User: A tryptophan on a helix marks the site on my target, a putative signal-transduction protein with CBS domains from Burkholderiales. How does my nanobody engage it?

Target: MKQTISSLMQRDVCSAGADDTLQTVESKMLARGLTWVPVVDESGAVLGVISSLDLLRFHADGKDAAKVCAWQICTYKPISVPPDASLSDVARLMVEAGIHHVVVMDGSAIKGVVSSLDFVKTFKD

Starting nanobody: QLQLVESGGGLVQAGGSMRLSCAASRNADLPAMGWHRQAPGKQRELVAKIILDTPNYADSVKGRFTISRDNTKNTVYLQMNSLKVEDTAVYYCAAWEGTIKTMYWGQGTQVTVSS

The predicted pose of the binder on its target:
């Protein structure tokens, strides 16, 4: 029986709203120890993602995080997978796309997120 | 450089309608486009934006203004109905280019609503 990505995914998803300031986004990420968050609209549909690298670039530009919103900095159209995707298919997708995180979605609903570390954990034993 | 060209402004009577257009000078990845306005002596304020397919409006224009886009032409439209004197402002097109993550602004077009 093949395992699906739902067996690895983190179900407690912390997301940013499109109109959240980057100051709010940073606070959420620091409080949860996150390097990456999805950005959602008022309906909960995923618009994009913000990574720690995005925030680093933002601050290197010297802009005010209280005056910029998540929608203005996010990377749009993130790669997503359904919850029944196989582990091997998702791993292959992440390698081929050069990405370290994917959003797990059922239709428009966020079901979880998966990192490359989640996969590495399956091999430590 | 990406340039944004607004058109459609001018003089209109209160209660009337006007449609603004804004076209990008080249084909670019523009996930977000929108309209801001600046009345004399006031700060520039958001009027409407569209992110991918989702519109958002300032409270002062909800129900009267409609934003739409033609992704094949990188063009955004603002349909303004039931215009009021307080809608008088210079209207600026804005676009977010997703590849280089930069906001672009148009030169502005004057909308004047007479009573």
């Amino acid at each position: 029986m093949k395992q699906t990505i739902s067996s690895l995914m983190q179900r407690d998803v912390c997301s940013a709203g499109a109109d959240d300031t980057l100051q709010t986004v940073e606070s959420k990420m620091l409080a949860r120890g996150l390097t990456w968050v999805p950005v959602v609209d008022e309906s909960g549909a995923v618009l994009g993602v913000i990574s720690s690298l995005d925030l680093l670039r933002f601050h290197a530009d010297g802009k005010d995080a209280a005056k910029v919103c998540a929608w203005q900095i996010c990377t749009y159209k993130p790669i997503s997978v359904p919850p029944d995707a196989s582990l091997s298919d998702v791993a292959r997708l992440m390698v081929e796309a050069g990405i370290h995180h994917v959003v797990v979605m059922d239709g428009s609903a966020i079901k979880g997120v998966v990192s490359s570390l989640d996969f590495v954990k399956t091999f430590k034993d | 450089q990406l340039q944004l060209v607004e058109s459609g402004g001018g003089l209109v009577q209160a209660g009337g309608s006007m449609r603004l257009s804004c076209a990008a000078s080249r084909n670019a990845d523009l996930p977000a486009m929108g309209w801001h306005r600046q009345a004399p002596g006031k700060q520039r304020e958001l009027v409407a934006k569209i992110i991918l397919d989702t519109p958002n409006y300032a409270d002062s224009v909800k129900g009267r203004f409609t934003i739409s886009r033609d992704n094949t032409k990188n063009t955004v439209y603002l349909q303004m109905n039931s215009l009021k004197v307080e809608d008088t402002a210079v209207y600026y097109c804005a676009a977010w280019e997703g590849t280089i993550k930069t906001m672009y602004w148009g030169q502005g077009t004057q909308v004047t609503v007479s009573s």

Reply: All structures and binding effects here are computed predictions, not experimental measurements. Numbering runs sequentially along each chain, without an antibody scheme.

That tryptophan, target Trp71, touches binder Ala32 in CDR1, Lys49 and Ile51 in CDR2, and Met103 in CDR3. Target Tyr76, in a loop, meets binder Pro31, Ile51 and Leu52. Binder Lys49 and Lys101 form salt bridges with target Asp19 and Asp54, respectively. Each trial is compared with the template, meaning the best design so far.

User: Might the variant with p.Lys49Phe and p.Ile51Phe be expected to bind more poorly?

Reply: Yes, far poorer binding is expected. In the template, binder Lys49 pairs with target Asp19, while binder Ile51 fits against target Leu47, Trp71 and Tyr76. The variant cannot be placed reliably. Lost charge or crowding by the rings could be responsible.

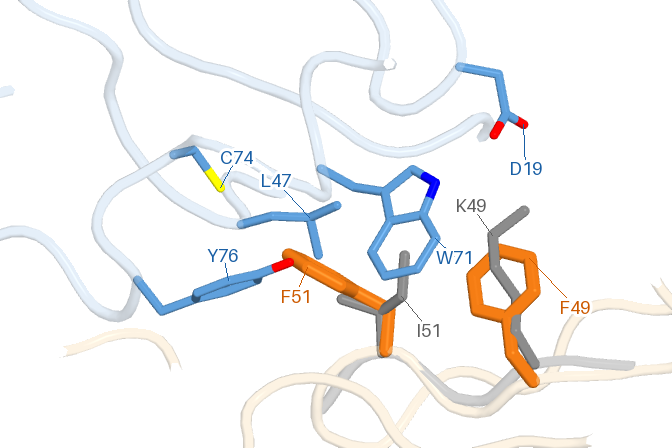
Replacements p.Lys49Phe and p.Ile51Phe are overlaid on the template's pose, with old side chains gray, new ones orange, and target residues, including Asp19, Trp71 and Tyr76, blue. These views use one predicted model apiece and draw its polar contacts as dashes; the discussion ignores those that don't recur across predictions.

User: Does the variant with p.Ile51Val and p.Lys101Ile retain less affinity than the template?

Reply: Yes, it is predicted to retain far less. Valine shortens a hydrophobic CDR2 side chain, and isoleucine in CDR3 cannot keep the salt bridge to target Asp54. Either might matter, but there is no trustworthy complex to inspect.

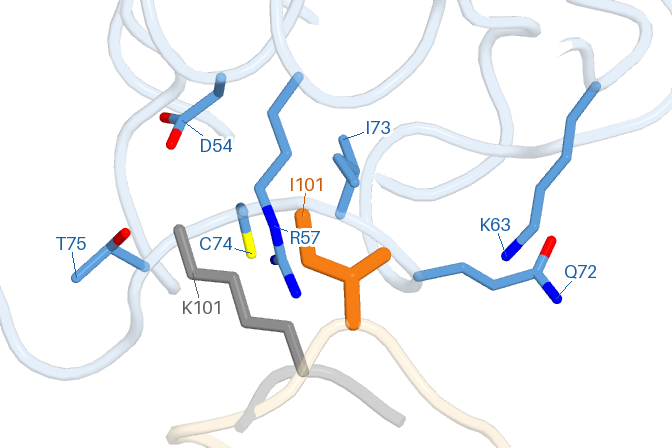
Replacement p.Lys101Ile is superimposed on the template's pose near target Asp54, Arg57 and Ile73.

User: Any binding penalty from p.Leu52His with p.Lys101Arg?

Reply: Yes, a large predicted penalty. Binder Leu52 lies against target Leu47, Tyr76 and Lys77, a surface that may suit the more polar histidine poorly. Arginine keeps the charge that pairs with target Asp54 but changes its shape. The variant's own contacts are uncertain.

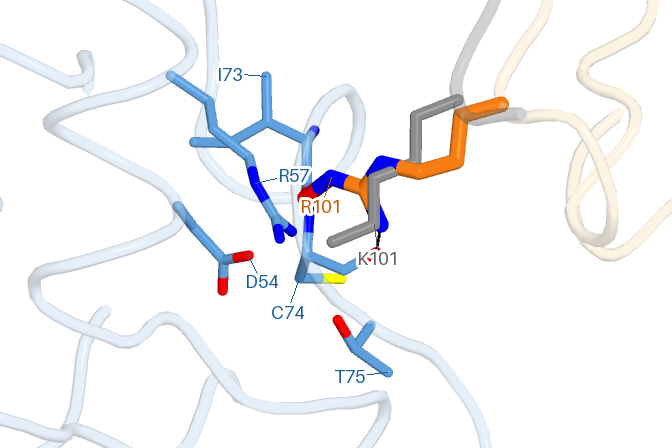
Replacement p.Lys101Arg appears with target Asp54, Arg57 and Ile73.

User: Is binding impaired by p.Ala32Val?

Reply: Not at all; predicted binding is enhanced. This CDR1 position touches target Trp71 before and after, and valine's extra methyl groups probably cover the indole ring more fully. Binder Lys101 loses its salt bridge to target Asp54, suggesting that pairing is dispensable. This variant becomes the template.

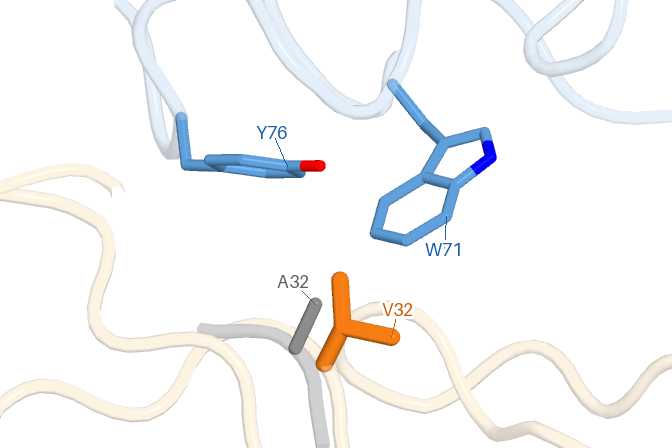
Replacement p.Ala32Val is shown beside target Trp71 and Tyr76.

User: In the model, do p.Val32Glu and p.Lys101Tyr tighten or loosen the complex?

Reply: They loosen the modelled complex greatly, leaving no dependable arrangement. Glutamate puts a charge where valine meets target Trp71, which is plausibly costly. Tyrosine may also disturb the hydrogen bond that binder Lys101 now makes to the backbone of target Ile73.

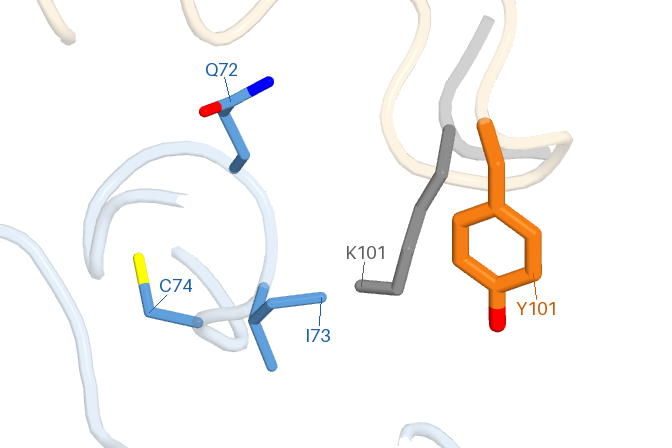
Replacement p.Lys101Tyr is laid onto the template's pose by target Gln72, Ile73 and Cys74.

User: Would swapping the template for the variant with p.Lys49Gln and p.Leu52Ile improve our hit?

Reply: No, a major setback is predicted. Neutral glutamine cannot form the salt bridge to target Asp19, and isoleucine moves the branch point of the side chain facing target Leu47, Tyr76 and Lys77. Without a credible pose, both explanations remain inferences.

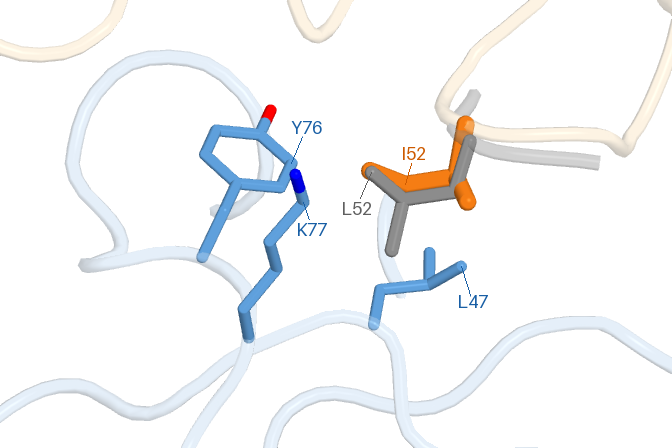
Replacement p.Leu52Ile is drawn with target Leu47, Tyr76 and Lys77.

User: Might the p.Asn56Ala variant be expected to bind more poorly?

Reply: No; predicted binding is similar. Binder Asn56, in CDR2, only grazes target Asp19 and Glu42, and alanine makes no lasting contact, so there seems little to lose. Binder Met103 also slips off target Trp71. The template stays as it is.

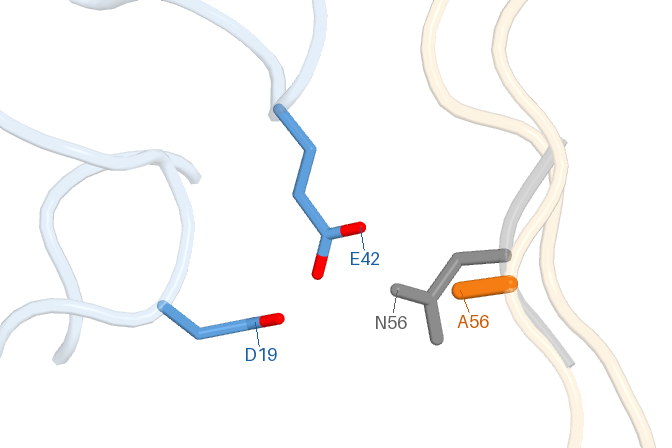
Replacement p.Asn56Ala appears near target Asp19 and Glu42.

User: Does the variant with p.Leu52Phe and p.Thr54Val retain less affinity?

Reply: Yes, it retains less in the prediction. Phenylalanine keeps leucine's contacts with target Leu47, Tyr76 and Lys77. Binder Thr54, also in CDR2, hydrogen-bonds to target Asp41, whereas valine merely brushes it. The missing hydroxyl is a plausible cause, though the trial does not isolate it.

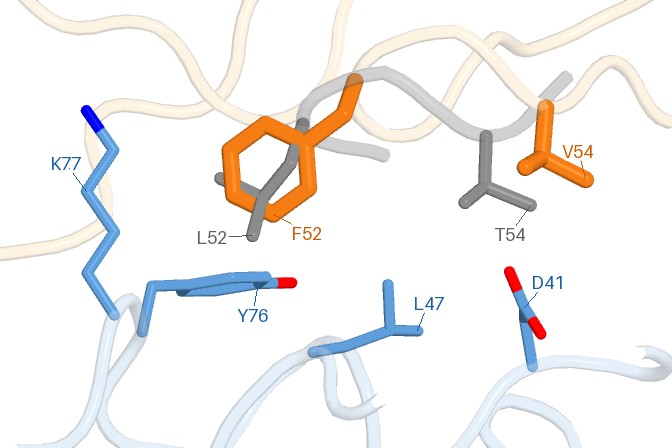
Replacements p.Leu52Phe and p.Thr54Val are shown with target Asp41, Leu47, Tyr76 and Lys77.

User: Any binding penalty from p.Asn56Thr with p.Gly98Ser?

Reply: None; the prediction is a bonus. Binder Gly98, in CDR3, has no stable partner, but serine rests against target Tyr76. Binder Thr56 makes no persistent contact, and binder Lys101 loses its hydrogen bond to target Ile73. The added packing may explain the gain, but the replacements come together, and both enter the template.

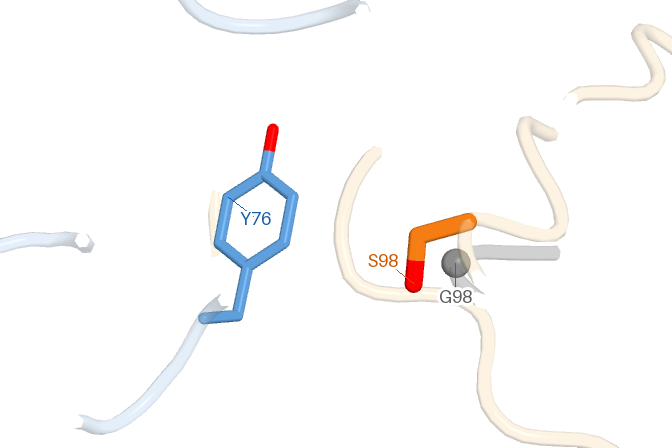
Replacement p.Gly98Ser is drawn beside target Tyr76.

User: Is binding impaired by p.Ser98Thr with p.Met103Glu?

Reply: Yes, it is predicted to be impaired. Threonine hardly reaches target Tyr76, and glutamate gives up methionine's contact with target Trp71. Binder Leu52 also leaves target Tyr76. Poorer coverage of these rings apparently outweighs a new salt bridge between binder Asp29 and target Lys77.

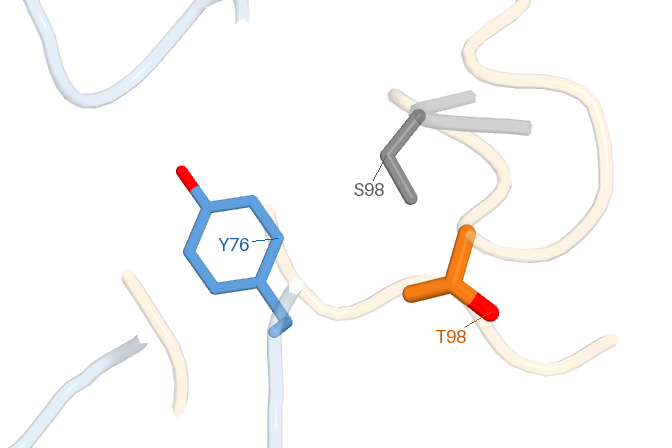
Replacement p.Ser98Thr appears next to target Tyr76.

User: In the model, does p.Pro31Leu tighten or loosen the complex?

Reply: It loosens the modelled complex sharply. Leucine, like proline, touches target Tyr76. Binder Leu52 loses target Lys77, but binder Asp29 gains target Tyr76 and Lys77, and binder Lys101 regains its backbone hydrogen bond. These contacts do not explain the drop; perhaps proline's rigidity shapes CDR1.

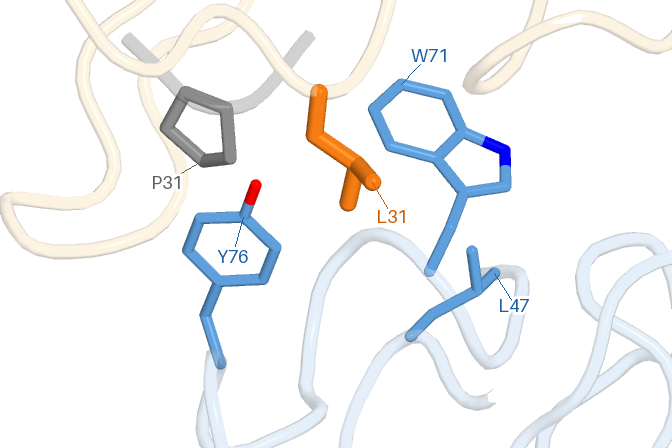
Replacement p.Pro31Leu is shown among target Leu47, Trp71 and Tyr76.

User: Would adopting p.Pro31Ile with p.Lys101Met improve our hit?

Reply: No, a large setback is expected. Isoleucine still meets target Tyr76, and methionine settles against target Phe58 and Ile73, where lysine makes only glancing contacts. Binder Trp96 gains a hydrogen bond to the target Gln72 backbone, but binder Leu52 loses target Leu47 and Tyr76. Removing proline may again unsettle neighbouring packing.

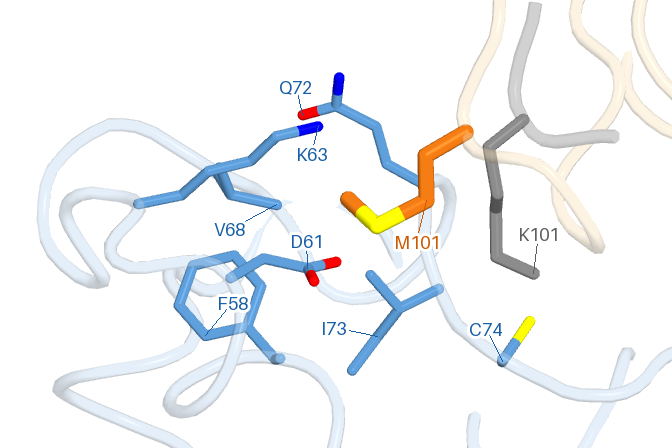
Replacement p.Lys101Met is drawn with target Phe58, Gln72, Ile73 and Cys74.

User: Might the variant with p.Trp96Tyr and p.Met103Val bind more poorly?

Reply: Yes, much poorer binding is expected. Binder Trp96, in CDR3, lies against target Trp71 and Gln72. Tyrosine instead touches target Gln72 and Tyr76 and hydrogen-bonds to the backbone of target Gln72 and Cys74, while valine only skims Gln72. Both positions thus abandon target Trp71, which the new bonds seemingly cannot offset.

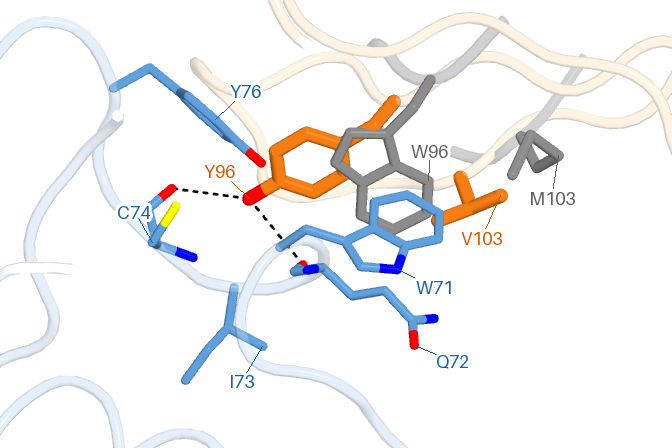
Replacements p.Trp96Tyr and p.Met103Val appear with target Trp71, Gln72, Cys74 and Tyr76.

User: Does the variant with p.Lys49Glu and p.Ser98Glu retain less affinity?

Reply: Yes, its computed affinity is far lower, and no convincing pose emerges. Reversing the charge at binder position 49 would be expected to repel target Asp19. The other glutamate puts a longer, charged group where serine meets target Tyr76.

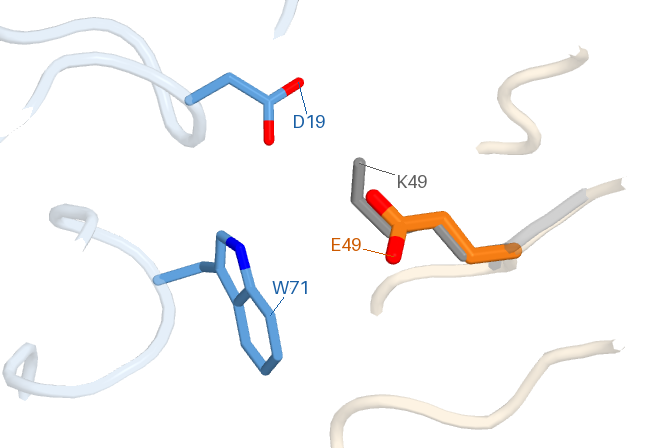
Replacement p.Lys49Glu is overlaid on the template's pose beside target Asp19 and Trp71.

User: Any binding penalty from p.Lys49Leu alone?

Reply: Yes, a severe predicted penalty, with the binder's placement unresolved. Leucine offers hydrocarbon bulk but no charge for target Asp19. This trial isolates binder Lys49 and suggests that its salt bridge is central, consistent with the phenylalanine, glutamine and glutamate variants.

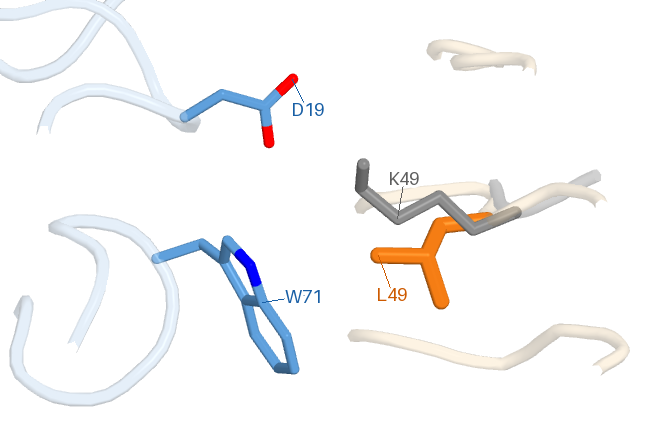
Replacement p.Lys49Leu is shown with target Asp19 and Trp71.

User: Is binding impaired by p.Thr54Ser with p.Ile100Thr?

Reply: Not at all; it is enhanced in the prediction. Serine keeps threonine's hydrogen bond and packing with target Asp41. Binder position 100, in CDR3, has no consistent target contact with either side chain. The contacts leave the gain unexplained, and both replacements join the template.

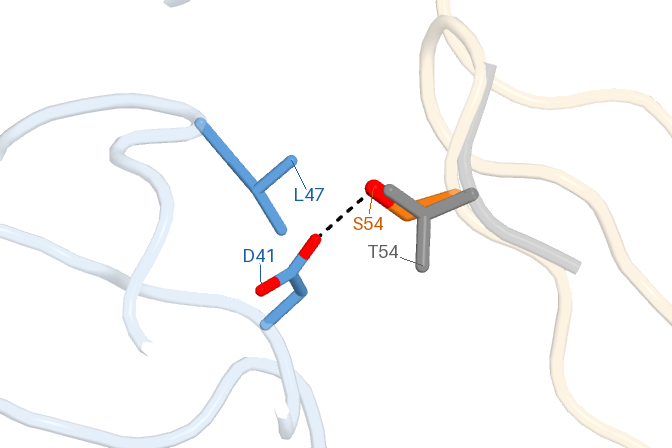
Replacement p.Thr54Ser appears beside target Asp41 and Leu47.

User: In the model, do p.Val32Ile and p.Ile51Val tighten or loosen the complex?

Reply: They loosen the modelled complex markedly. Binder Ile32 still touches target Trp71, but binder Val51 keeps only target Leu47, losing Trp71 and Tyr76. Binder Leu52 shifts from target Tyr76 and Lys77 toward Ala45. Despite new polar contacts elsewhere, valine may be too short to span this patch, though crowding at binder position 32 is also possible.

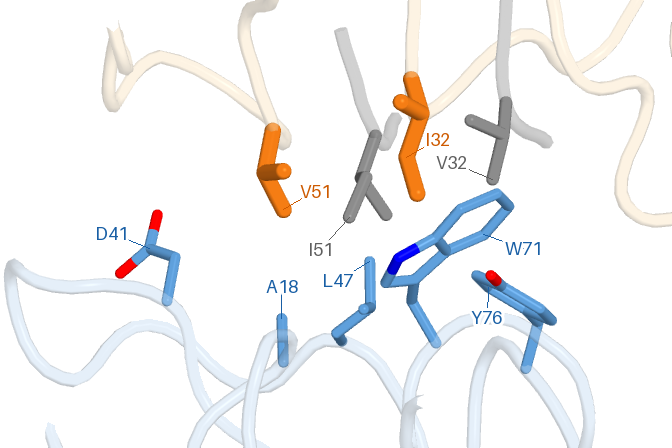
Replacements p.Val32Ile and p.Ile51Val are drawn among target Leu47, Trp71 and Tyr76.

User: Would swapping the template for the variant with p.Lys49Glu and p.Ser98Met improve our hit?

Reply: No, it is a major predicted setback. Binder Lys49 pairs with target Asp19 and leans on target Trp71, and glutamate probably brings repulsion instead. With no reliable structure, methionine's effect beside target Tyr76 cannot be judged.

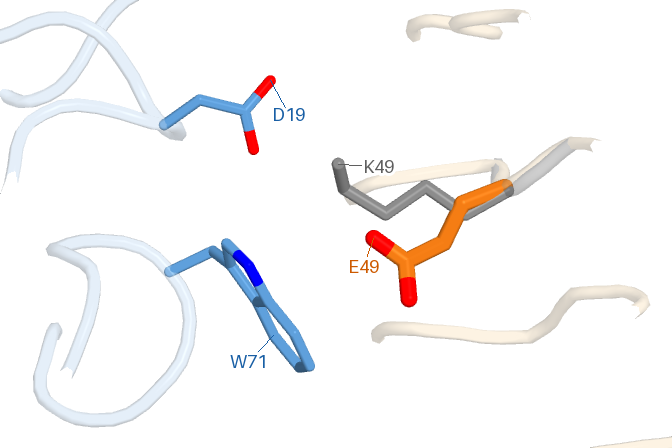
Replacement p.Lys49Glu is superimposed on the template's pose near target Asp19 and Trp71.

User: Which design ranks highest overall?

Reply: The template carrying p.Ala32Val, p.Thr54Ser, p.Asn56Thr, p.Gly98Ser and p.Ile100Thr. It is predicted to bind far better than the starting nanobody, with a confidently modelled interface.

Its sequence: QLQLVESGGGLVQAGGSMRLSCAASRNADLPVMGWHRQAPGKQRELVAKIILDSPTYADSVKGRFTISRDNTKNTVYLQMNSLKVEDTAVYYCAAWESTTKTMYWGQGTQVTVSS

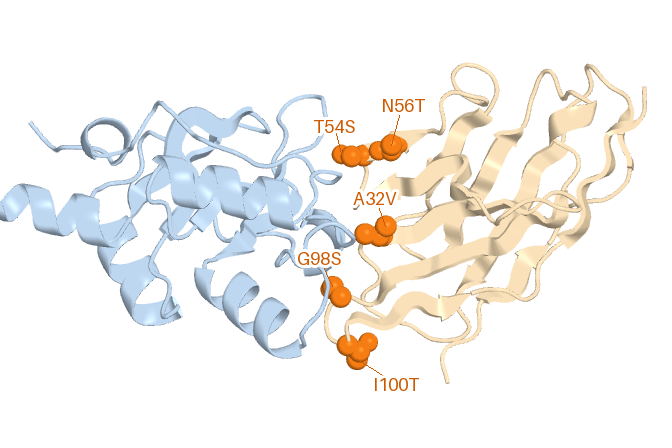
The whole final complex shows the target in pale blue and the binder in pale orange, with side chains that differ from the start as orange spheres.

User: What does this target want from a binder?

Reply: The predictions favor close, largely hydrophobic coverage of target Trp71 and Tyr76. Binder Val32, Trp96 and Met103 surround the tryptophan, binder Pro31, Leu52 and a small Ser98 meet the tyrosine, and binder Ile51 spans both rings and target Leu47. They also favor lysine at binder position 49 for target Asp19, and a small hydroxyl side chain at position 54 for target Asp41. The evidence is clearest for binder Pro31, Val32 and Lys49, where single replacements isolate the effect; the rest is inferred from pairs. Binder position 56 appears tolerant.

The predictions argue against removing the charge of binder Lys49, exchanging Pro31 for a larger aliphatic residue, shortening Ile51, or placing acidic side chains against target Trp71. Extra salt bridges and hydrogen bonds elsewhere do not appear to compensate for uncovering the target's aromatic rings.